# Reading a minibinder interface on a molluscan Required for excision 1-B domain-containing protein

Target sequence: MTDSVSVTDNSFETTAVKLLQRFHLLQQERVETYTLFEEGFVAYLKGHPNYNFPLYRQLVHEITETFNKISTDIIVIKTRLNDDHQQNTVAGLVSKIQDQEQKKLETTVQHQISRQNELDHPDVPEHKEQSESHKEKLKEVVDKINDFLEELKYESEELYAEEEDESHVER

Starting minibinder: YKELIKQLPGRDPEELLKIYLLIIEEMSGASGSSSEEEIDIDEDKLSPDEKEILKFMRKARMVKNGESVSKYLLN

Computed backbone of the complex, before any changes:
């Protein structure tokens, strides 16, 4: 994490770079939260056939609060990039990522439900088919997120280059 | 979901639907409460797998509070 060493110099350019750096940190935290969600779900499934659903429900509550905080912080970043720094293309890409992240979460939950059904009723092939379908959809959503992140990197290169020029005196 | 419910005669289909709706409701951001308030859990009575759930719940709270655990959670 590159914390700012000077927040008063070139404030609009440096602030936009800081907003983007914070966005990427928040995206990393979102990935961390998905890892915790998956590991918690796997641990929950190990209770089969006597699941501790009340405990899992508390995990889901905490995961959801964490996702909501991350999303709220990203929305503030997007708004500031657009309104305060006139970075409309970059802010638009952040919005597209947020749209896909909502789909990612919905698909993740659908995938979890189908995985539990598959475990509970292994003799019903439709559950495995549903699980595989949700897994494939999840791959598609993640690929779109990664494509938008690459586009974001490309569209933001000038901002990072300006900060680099200010901090370097030789080539 | 209606067709899937008909295909699960050995399990309460409405319980599965309730789980899905609960998760979707929680994901909509309707929760206004902290995670601390509803844990009525005696840790001494939990299985090892249940303790794992509790551990991951606490780590999610650390992420929410801005405490990084990224080295151990990501790849």
């Amino acid at each position: 994490m590159t914390d700012s060493v000077s927040v008063t110099d070139n404030s609009f350019e440096t602030t936009a770079v800081k907003l983007l750096q914070r966005f990427h940190l928040l995206q990393q935290e979102r990935v961390e939260t998905y890892t915790l969600f998956e590991e918690g779900f796997v641990a929950y499934l190990k209770g089969h056939p006597n699941y501790n659903f009340p405990l899992y429900r508390q995990l889901v509550h905490e995961i959801t609060e964490t996702f909501n905080k991350i999303s709220t912080d990203i929305i503030v970043i997007k708004t500031r990039l657009n309104d305060d720094h006139q970075q409309n293309t970059v802010a638009g890409l952040v919005s597209k990522i947020q749209d896909q992240e909502q789909k990612k979460l919905e698909t993740t939950v659908q995938h979890q439900i189908s995985r539990q059904n598959e475990l509970d009723h292994p003799d019903v092939p439709e559950h495995k088919e549903q699980s595989e379908s949700h897994k494939e959809k999840l791959k598609e959503v993640v690929d779109k997120i990664n494509d938008f992140l690459e586009e974001l990197k490309y569209e933001s290169e000038e901002l990072y280059a300006e900060e680099e020029d200010e901090s370097h005196v030789e080539r | 979901y209606k067709e899937l419910i008909k295909q699960l005669p050995g399990r309460d289909p409405e319980e599965l639907l309730k789980i899905y709706l609960l998760i979707i409701e929680e994901m909509s951001g309707a929760s206004g409460s902290s995670s601390e308030e509803e844990i009525d859990i005696d840790e001494d009575k939990l299985s090892p797998d249940e303790k794992e759930i509790l551990k991951f719940m606490r780590k999610a709270r650390m992420v929410k509070n801005g405490e990084s655990v990224s080295k151990y959670l990501l790849n």

The target is a Required for excision 1-B domain-containing protein from Mollusca, possibly a single domain of it, and the site is mostly helical. Helix 3 of the 75-residue binder lies along target Leu36, Leu55 and Leu59 and reaches the acidic Glu62 and Glu65. Binder helix 2 meets target Phe53, Val60, Leu105 and Val109.

All structures and binding outcomes here are computed predictions, not measurements. Each variant is made from, and compared with, the current lead: the best design so far, initially the starting sequence.

## Helix 3 and the central loop

What does p.Ala60Glu do in binder helix 3?

Result: The modelled interface deteriorates, and the starting design remains the current lead. Ala60 rests against target Ile63 and has a backbone hydrogen bond with target Thr66. With glutamate, the binder cannot be placed reliably. A longer, negative side chain may fit poorly so near target Glu62.

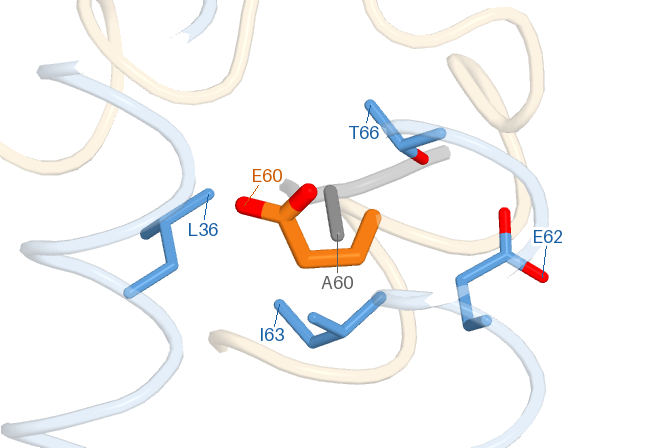
The p.Ala60Glu variant is overlaid on the earlier pose, with the old side chain gray, the new one orange, and target Leu36, Glu62, Ile63 and Thr66 blue. The close-ups each come from a single predicted structure, whose polar contacts are dashed; the text follows the consensus of the predictions, so the two can differ.

How does an acidic residue fare in the central loop, with p.Ser33Asp?

Result: The modelled interface is essentially unchanged, so the substitution is left behind. Neither serine nor aspartate keeps a contact with the target. The binder shifts and its Ile39 meets target Pro54, with no net benefit.

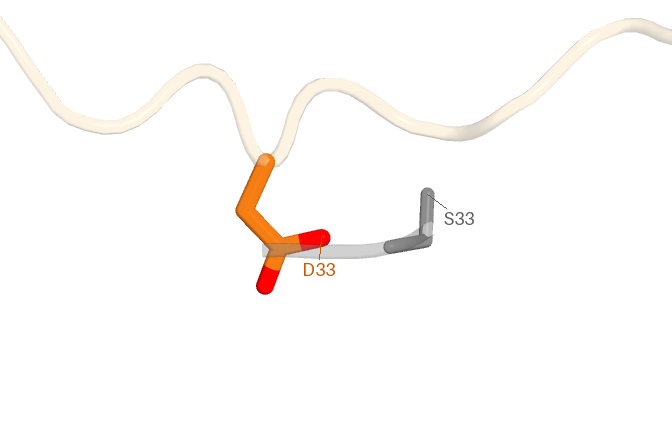
The old binder is overlaid on the p.Ser33Asp pose, with no target residue near enough to draw.

What happens when p.Ser31Gly accompanies p.Ala60Thr?

Result: The modelled interface deteriorates, and neither is kept. Binder position 31 has no stable contact in either form. In a shifted pose, Thr60 retains the backbone hydrogen bond and touches target Glu62, Ile63 and Thr66, while binder Lys64 loses target Lys69. Branched threonine may crowd a space suited to alanine, though glycine's flexibility could also contribute.

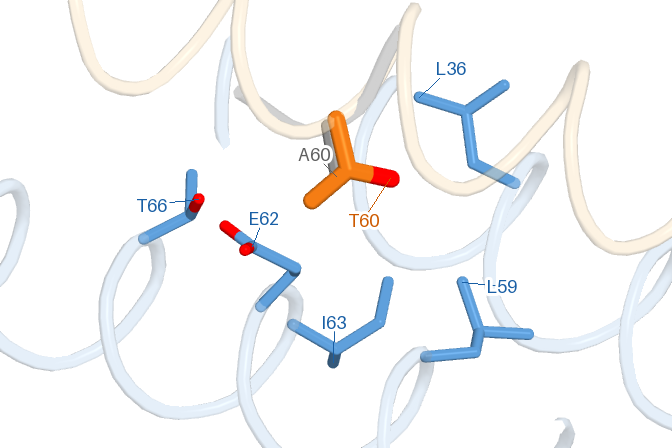
The p.Ala60Thr substitution appears with target Leu36, Leu59, Glu62, Ile63 and Thr66.

And one position earlier on the helix, what about p.Lys59Leu?

Result: The modelled interface improves, and this variant becomes the current lead. Both side chains lie against target Leu36, although the pose moves. Leucine plausibly gives that nonpolar residue a better partner than flexible, charged lysine.

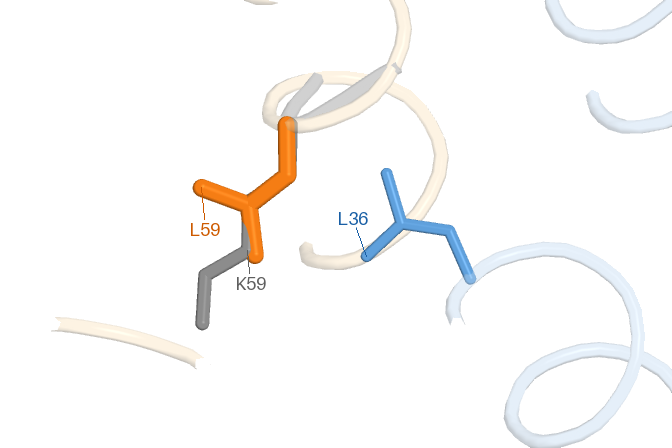
The p.Lys59Leu substitution is shown beside target Leu36.

## Helix 2, the end of helix 3 and the loops

With binder Leu59 in place, what follows from p.Tyr20Arg plus p.Lys64Trp?

Result: This pair makes the modelled interface deteriorate and is dropped. In helix 2, Tyr20 touches target Val109, whereas Arg20, in a shifted pose, hydrogen-bonds to target His61 and Thr64 and pairs with Glu65. In helix 3, Trp64 preserves lysine's packing but forfeits its salt bridges to target Glu62 and Glu65. Losing either the aromatic contact or those charge pairs could outweigh the new contacts along helix 2.

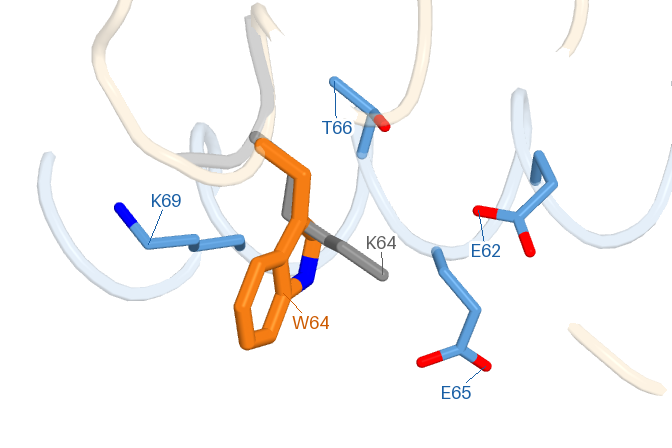
Target Glu62, Glu65, Thr66 and Lys69 are drawn around p.Lys64Trp.

How does the binder's tail respond to p.Ser68Asn with p.Lys71Pro?

Result: The modelled interface holds level, and the current lead stands. Neither position engages the target steadily, before or after. As the pose adjusts, binder Ser70 gains a hydrogen bond to target Glu32 and binder Tyr20 leaves target Val109. The tail appears to tolerate even proline's restricted backbone.

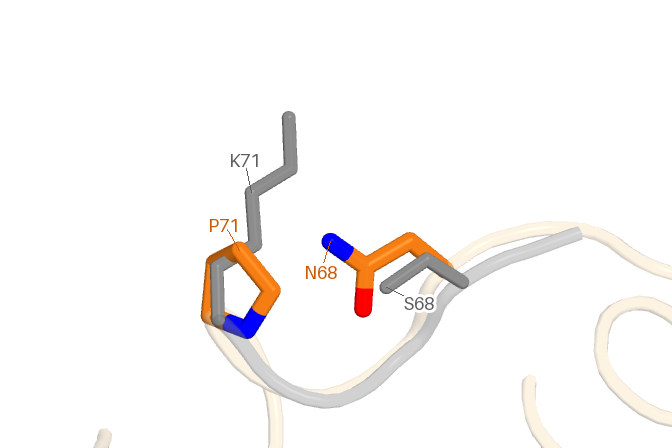
The p.Ser68Asn and p.Lys71Pro substitutions appear without any nearby target residue.

What comes of the loop substitutions p.Arg11Lys and p.Ser35Glu?

Result: There is little change in the modelled interface, and neither is retained. In the current lead, Arg11 lies against target Val124; after a shift in pose, Lys11 only grazes target Asp99 and Gln102. Binder position 35 has no lasting partner either way, which may explain why its new charge seems to matter little.

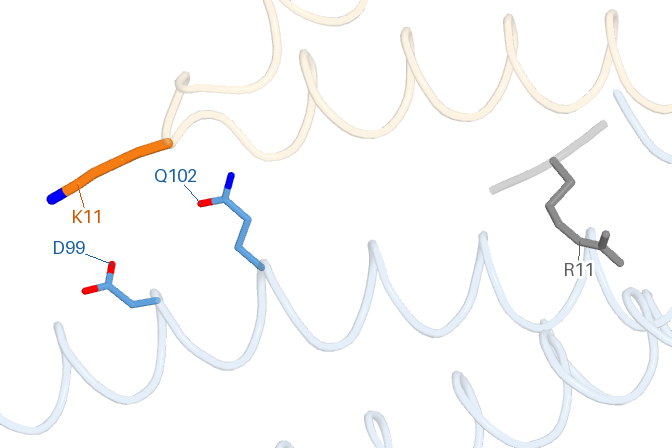
The p.Arg11Lys substitution is seen near target Asp99 and Gln102, with the old binder overlaid on the new pose.

Suppose helix 2 takes both p.Leu16Ser and p.Met27Tyr: what then?

Result: The modelled interface stays about the same, leaving the current lead in place. Leu16 contacts target Ile113 and Gln116, while the small, polar Ser16 merely brushes target Leu105 and Glu106. Binder position 27 trades target Leu105 for Gln116. The contacts do not explain why the reduced packing costs so little.

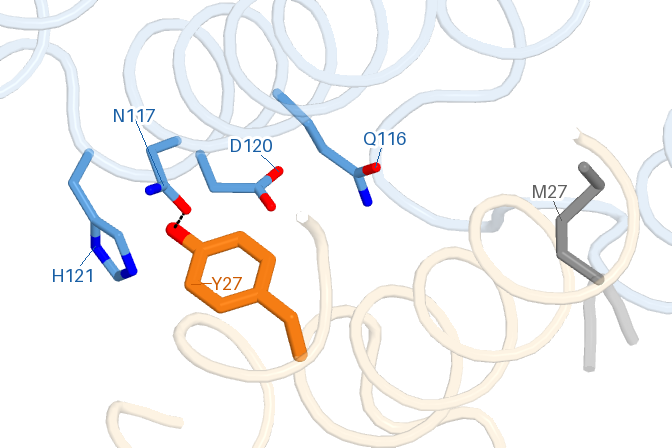
An overlay on the new pose shows p.Met27Tyr with target Gln116, Asn117, Asp120 and His121.

What does p.Arg11Lys do alone?

Result: It leaves the modelled interface much as it is, and arginine stays. Lysine gives up target Val124 without finding a steady replacement, while binder Ile39 picks up target Pro54. The Val124 contact therefore looks dispensable.

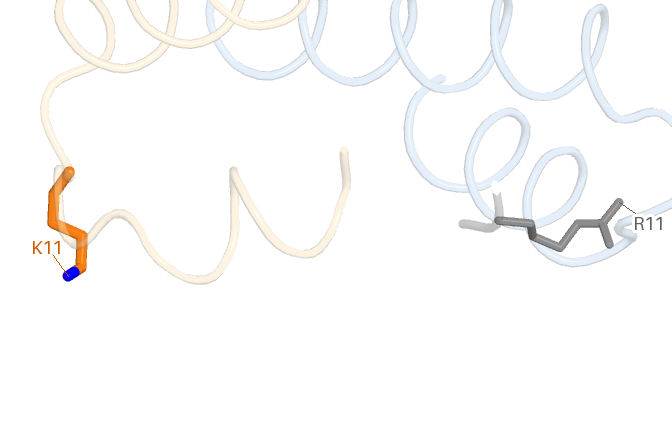
The old binder is overlaid on the p.Arg11Lys pose, with no target residue in drawing range.

How does an aromatic ring fare in the central loop, with p.Glu37Tyr?

Result: The modelled interface neither improves nor deteriorates appreciably, so the variant is set aside. Glu37 hardly reaches target Gln58, whereas Tyr37 has a backbone hydrogen bond with it and leans on target His61. The cost of ordering a loop may offset these added contacts.

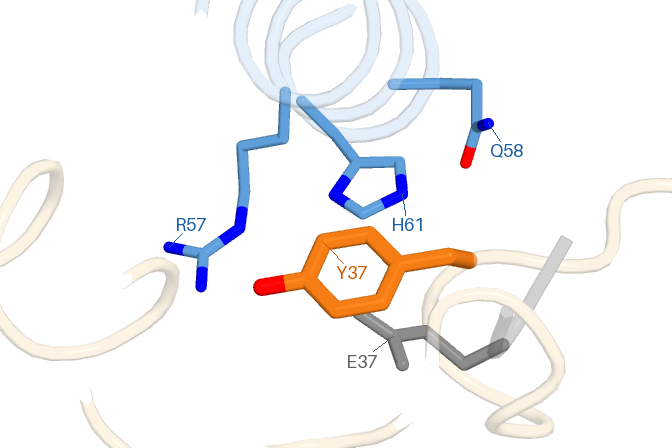
The p.Glu37Tyr substitution is drawn with target Arg57, Gln58 and His61.

And tyrosine in helix 2, with p.Leu16Tyr?

Result: Again the modelled interface holds steady, and the current lead is unchanged. The pose shifts, and leucine's packing against target Ile113 and Gln116 gives way to tyrosine resting on target Gln102 and hydrogen-bonding to its backbone. This looks like an even exchange of interactions.

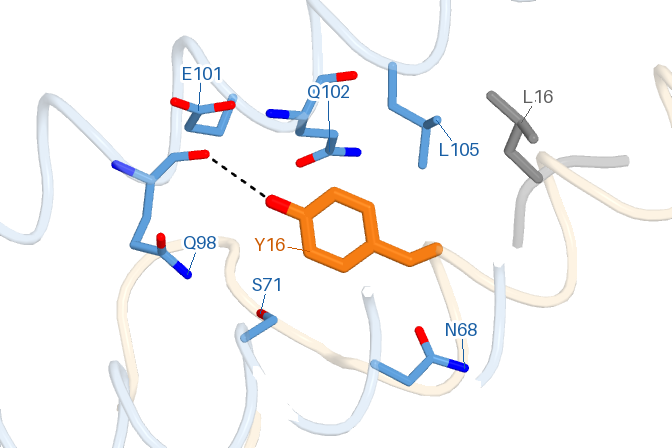
An overlay on the new pose shows p.Leu16Tyr near target Asn68, Glu101, Gln102 and Leu105.

## The middle of helix 3

What is the effect of p.Ser35Gly together with p.Phe56Pro?

Result: The modelled interface deteriorates sharply, and both are discarded. Phe56 covers target Leu36, Glu39 and Gly40, but Pro56 scarcely reaches the first two, and the pose moves. Proline removes the broad aromatic face and lacks the backbone hydrogen that a helix needs. It is the likelier cause, since binder position 35 has no steady contact, though this variant cannot separate the two.

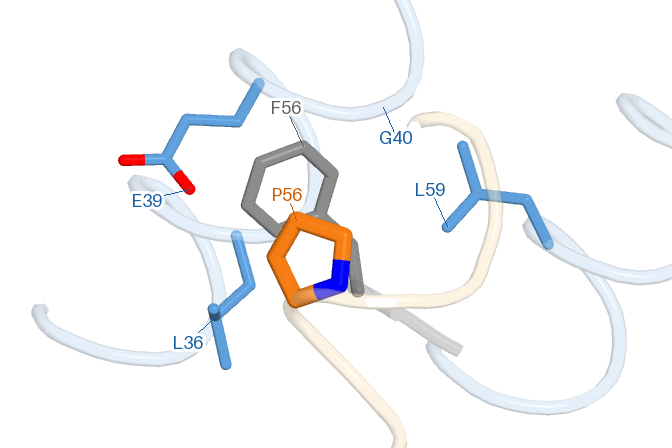
Target Leu36, Glu39, Gly40 and Leu59 are shown with p.Phe56Pro.

What about p.Phe56Trp combined with p.Leu59Ile?

Result: Here the modelled interface deteriorates, so the current lead stays. Both positions keep their target partners: Leu36, Glu39 and Gly40 for the ring, and Leu36 for isoleucine. However, binder Glu52 now touches target Ala43 and approaches the like-charged target Glu39. That repulsion, tryptophan's bulk or isoleucine's lower preference for helices could each contribute.

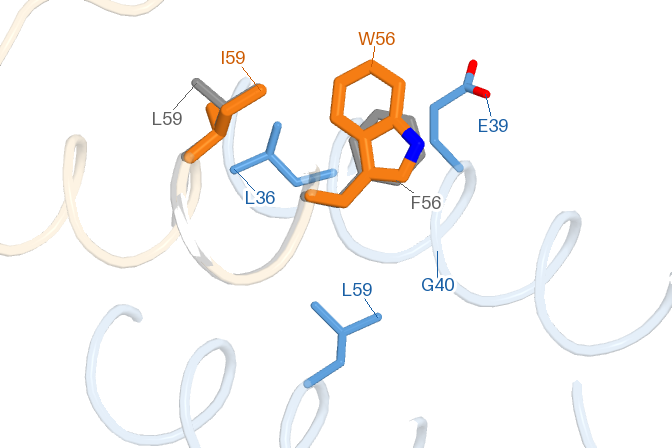
The p.Phe56Trp and p.Leu59Ile substitutions appear with target Leu36, Glu39, Gly40 and Leu59.

Where does p.Phe56Tyr fall?

Result: The modelled interface is comparable, and phenylalanine is retained. Despite a shift in pose, tyrosine covers the same target residues, Leu36, Glu39 and Gly40. Glycine leaves a shallow patch on the target helix, which probably accommodates either six-membered ring, with little to gain from a hydroxyl.

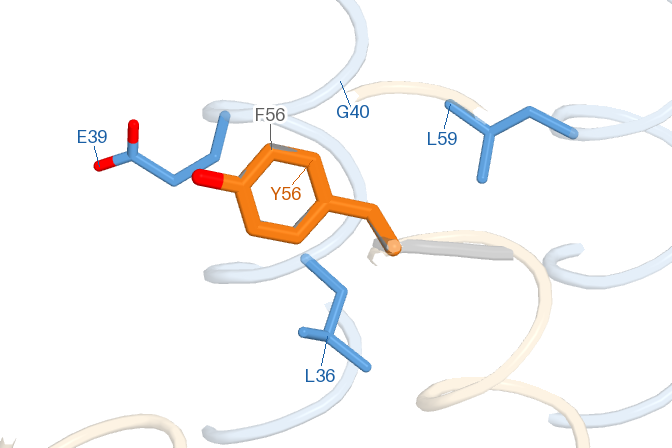
The p.Phe56Tyr substitution is seen against target Leu36, Glu39, Gly40 and Leu59.

What happens with p.Ala60Gln and p.Arg61Leu together?

Result: The modelled interface deteriorates greatly, and the pair is rejected. In the current lead, Ala60 has its backbone hydrogen bond with target Thr66, and Arg61 forms a salt bridge with target Glu62. The variant yields no trustworthy pose. Crowding at binder position 60 would agree with the glutamate and threonine variants, but the missing positive charge may matter too.

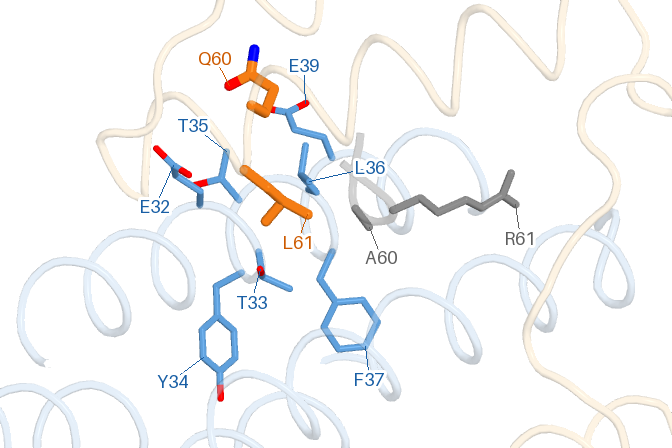
The variant with p.Ala60Gln and p.Arg61Leu is overlaid on the earlier pose, with target residues including Glu32, Leu36 and Glu39.

## Helices 1 and 2 and their connecting loop

How does p.Arg11Lys fare alongside p.Met27Leu?

Result: The modelled interface is largely unaffected, and neither is carried forward. In a shifted pose, binder position 11 exchanges target Val124 for a glancing contact with target Asn117. In helix 2, Met27 rests on target Leu105, but Leu27 finds no regular partner. The contacts leave unexplained why these losses cost so little.

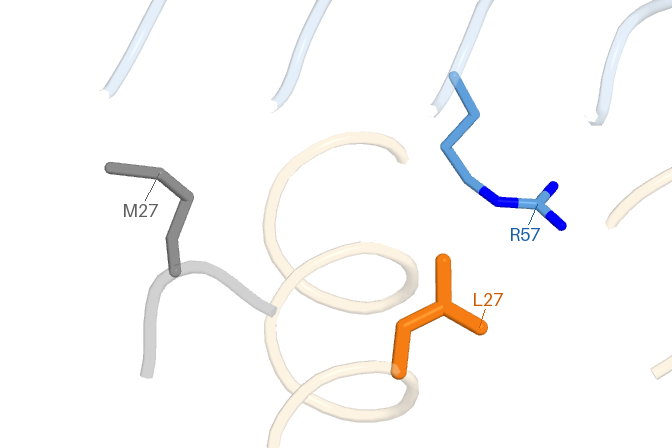
The p.Met27Leu substitution appears near target Arg57, with the old binder overlaid on the new pose.

What do p.Leu8Phe in helix 1 and p.Asp12Asn in the following loop do?

Result: The modelled interface improves, making this variant the current lead. Leu8 only skims target Ile113, whereas Phe8 settles against target Val109, Gln110 and Ile113. Binder position 12 loses its charge and moves from a faint contact with target Asn117 to one with Gln102. In the shifted pose, binder Arg11 gains a backbone hydrogen bond with target Gln102 and binder Pro13 meets target Phe67 and Leu105, while binder Lys64 leaves target Lys69. The larger ring may cover the surface better, and asparagine may help the loop settle, but neither can be credited alone.

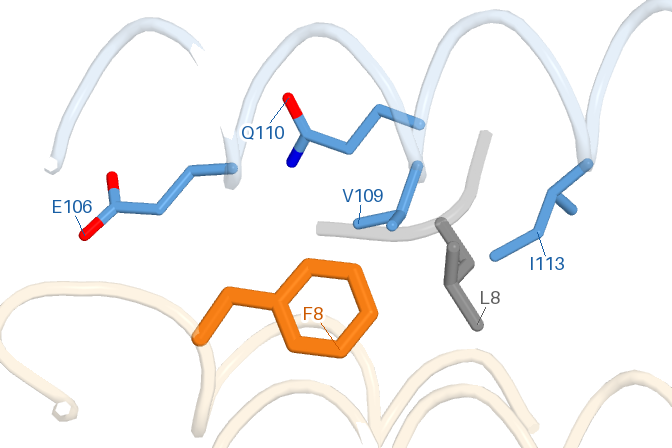
With the old binder overlaid on the new pose, p.Leu8Phe is shown beside target Glu106, Val109, Gln110 and Ile113.

## The whole interface

The best design overall carries p.Leu8Phe, p.Asp12Asn and p.Lys59Leu. Its modelled interface improves greatly on the starting one and is predicted with confidence.

Final minibinder: YKELIKQFPGRNPEELLKIYLLIIEEMSGASGSSSEEEIDIDEDKLSPDEKEILKFMRLARMVKNGESVSKYLLN

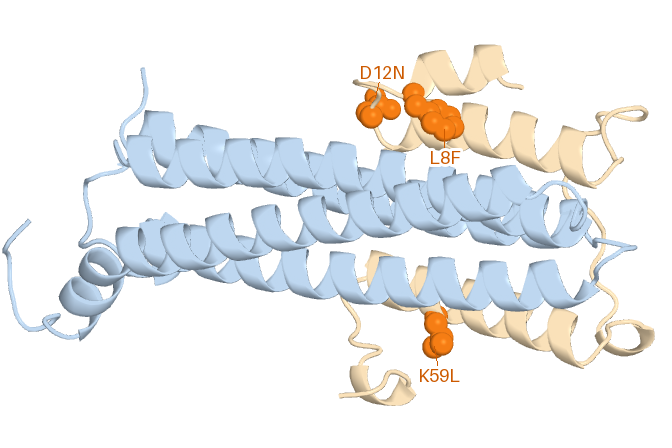
The final complex shows the target in pale blue and the binder in pale orange, with side chains that differ from the start as orange spheres.

What does this target want from a binder? Along helix 3, the predictions favor phenylalanine or tyrosine at position 56 over target Gly40, leucine at 59 against target Leu36, and a small alanine at 60. Binder Arg61 and Lys64 supply positive charges to the acidic patch of target Glu62 and Glu65, while binder Ile53 and Met57 add nonpolar packing.

Elsewhere, the predictions favor an aromatic Phe8 against target Val109 and Ile113, together with a neutral Asn12. Binder Leu17, Tyr20, Leu21 and Ile24 then form the largely nonpolar contact face of helix 2. The substitutions tried in the central loop and tail bring no predicted gain.

The predictions argue against enlarging binder Ala60 and, from paired substitutions only, against proline at 56, tryptophan at 56 with isoleucine at 59, arginine at 20, and losing the positive charge at 61 or 64.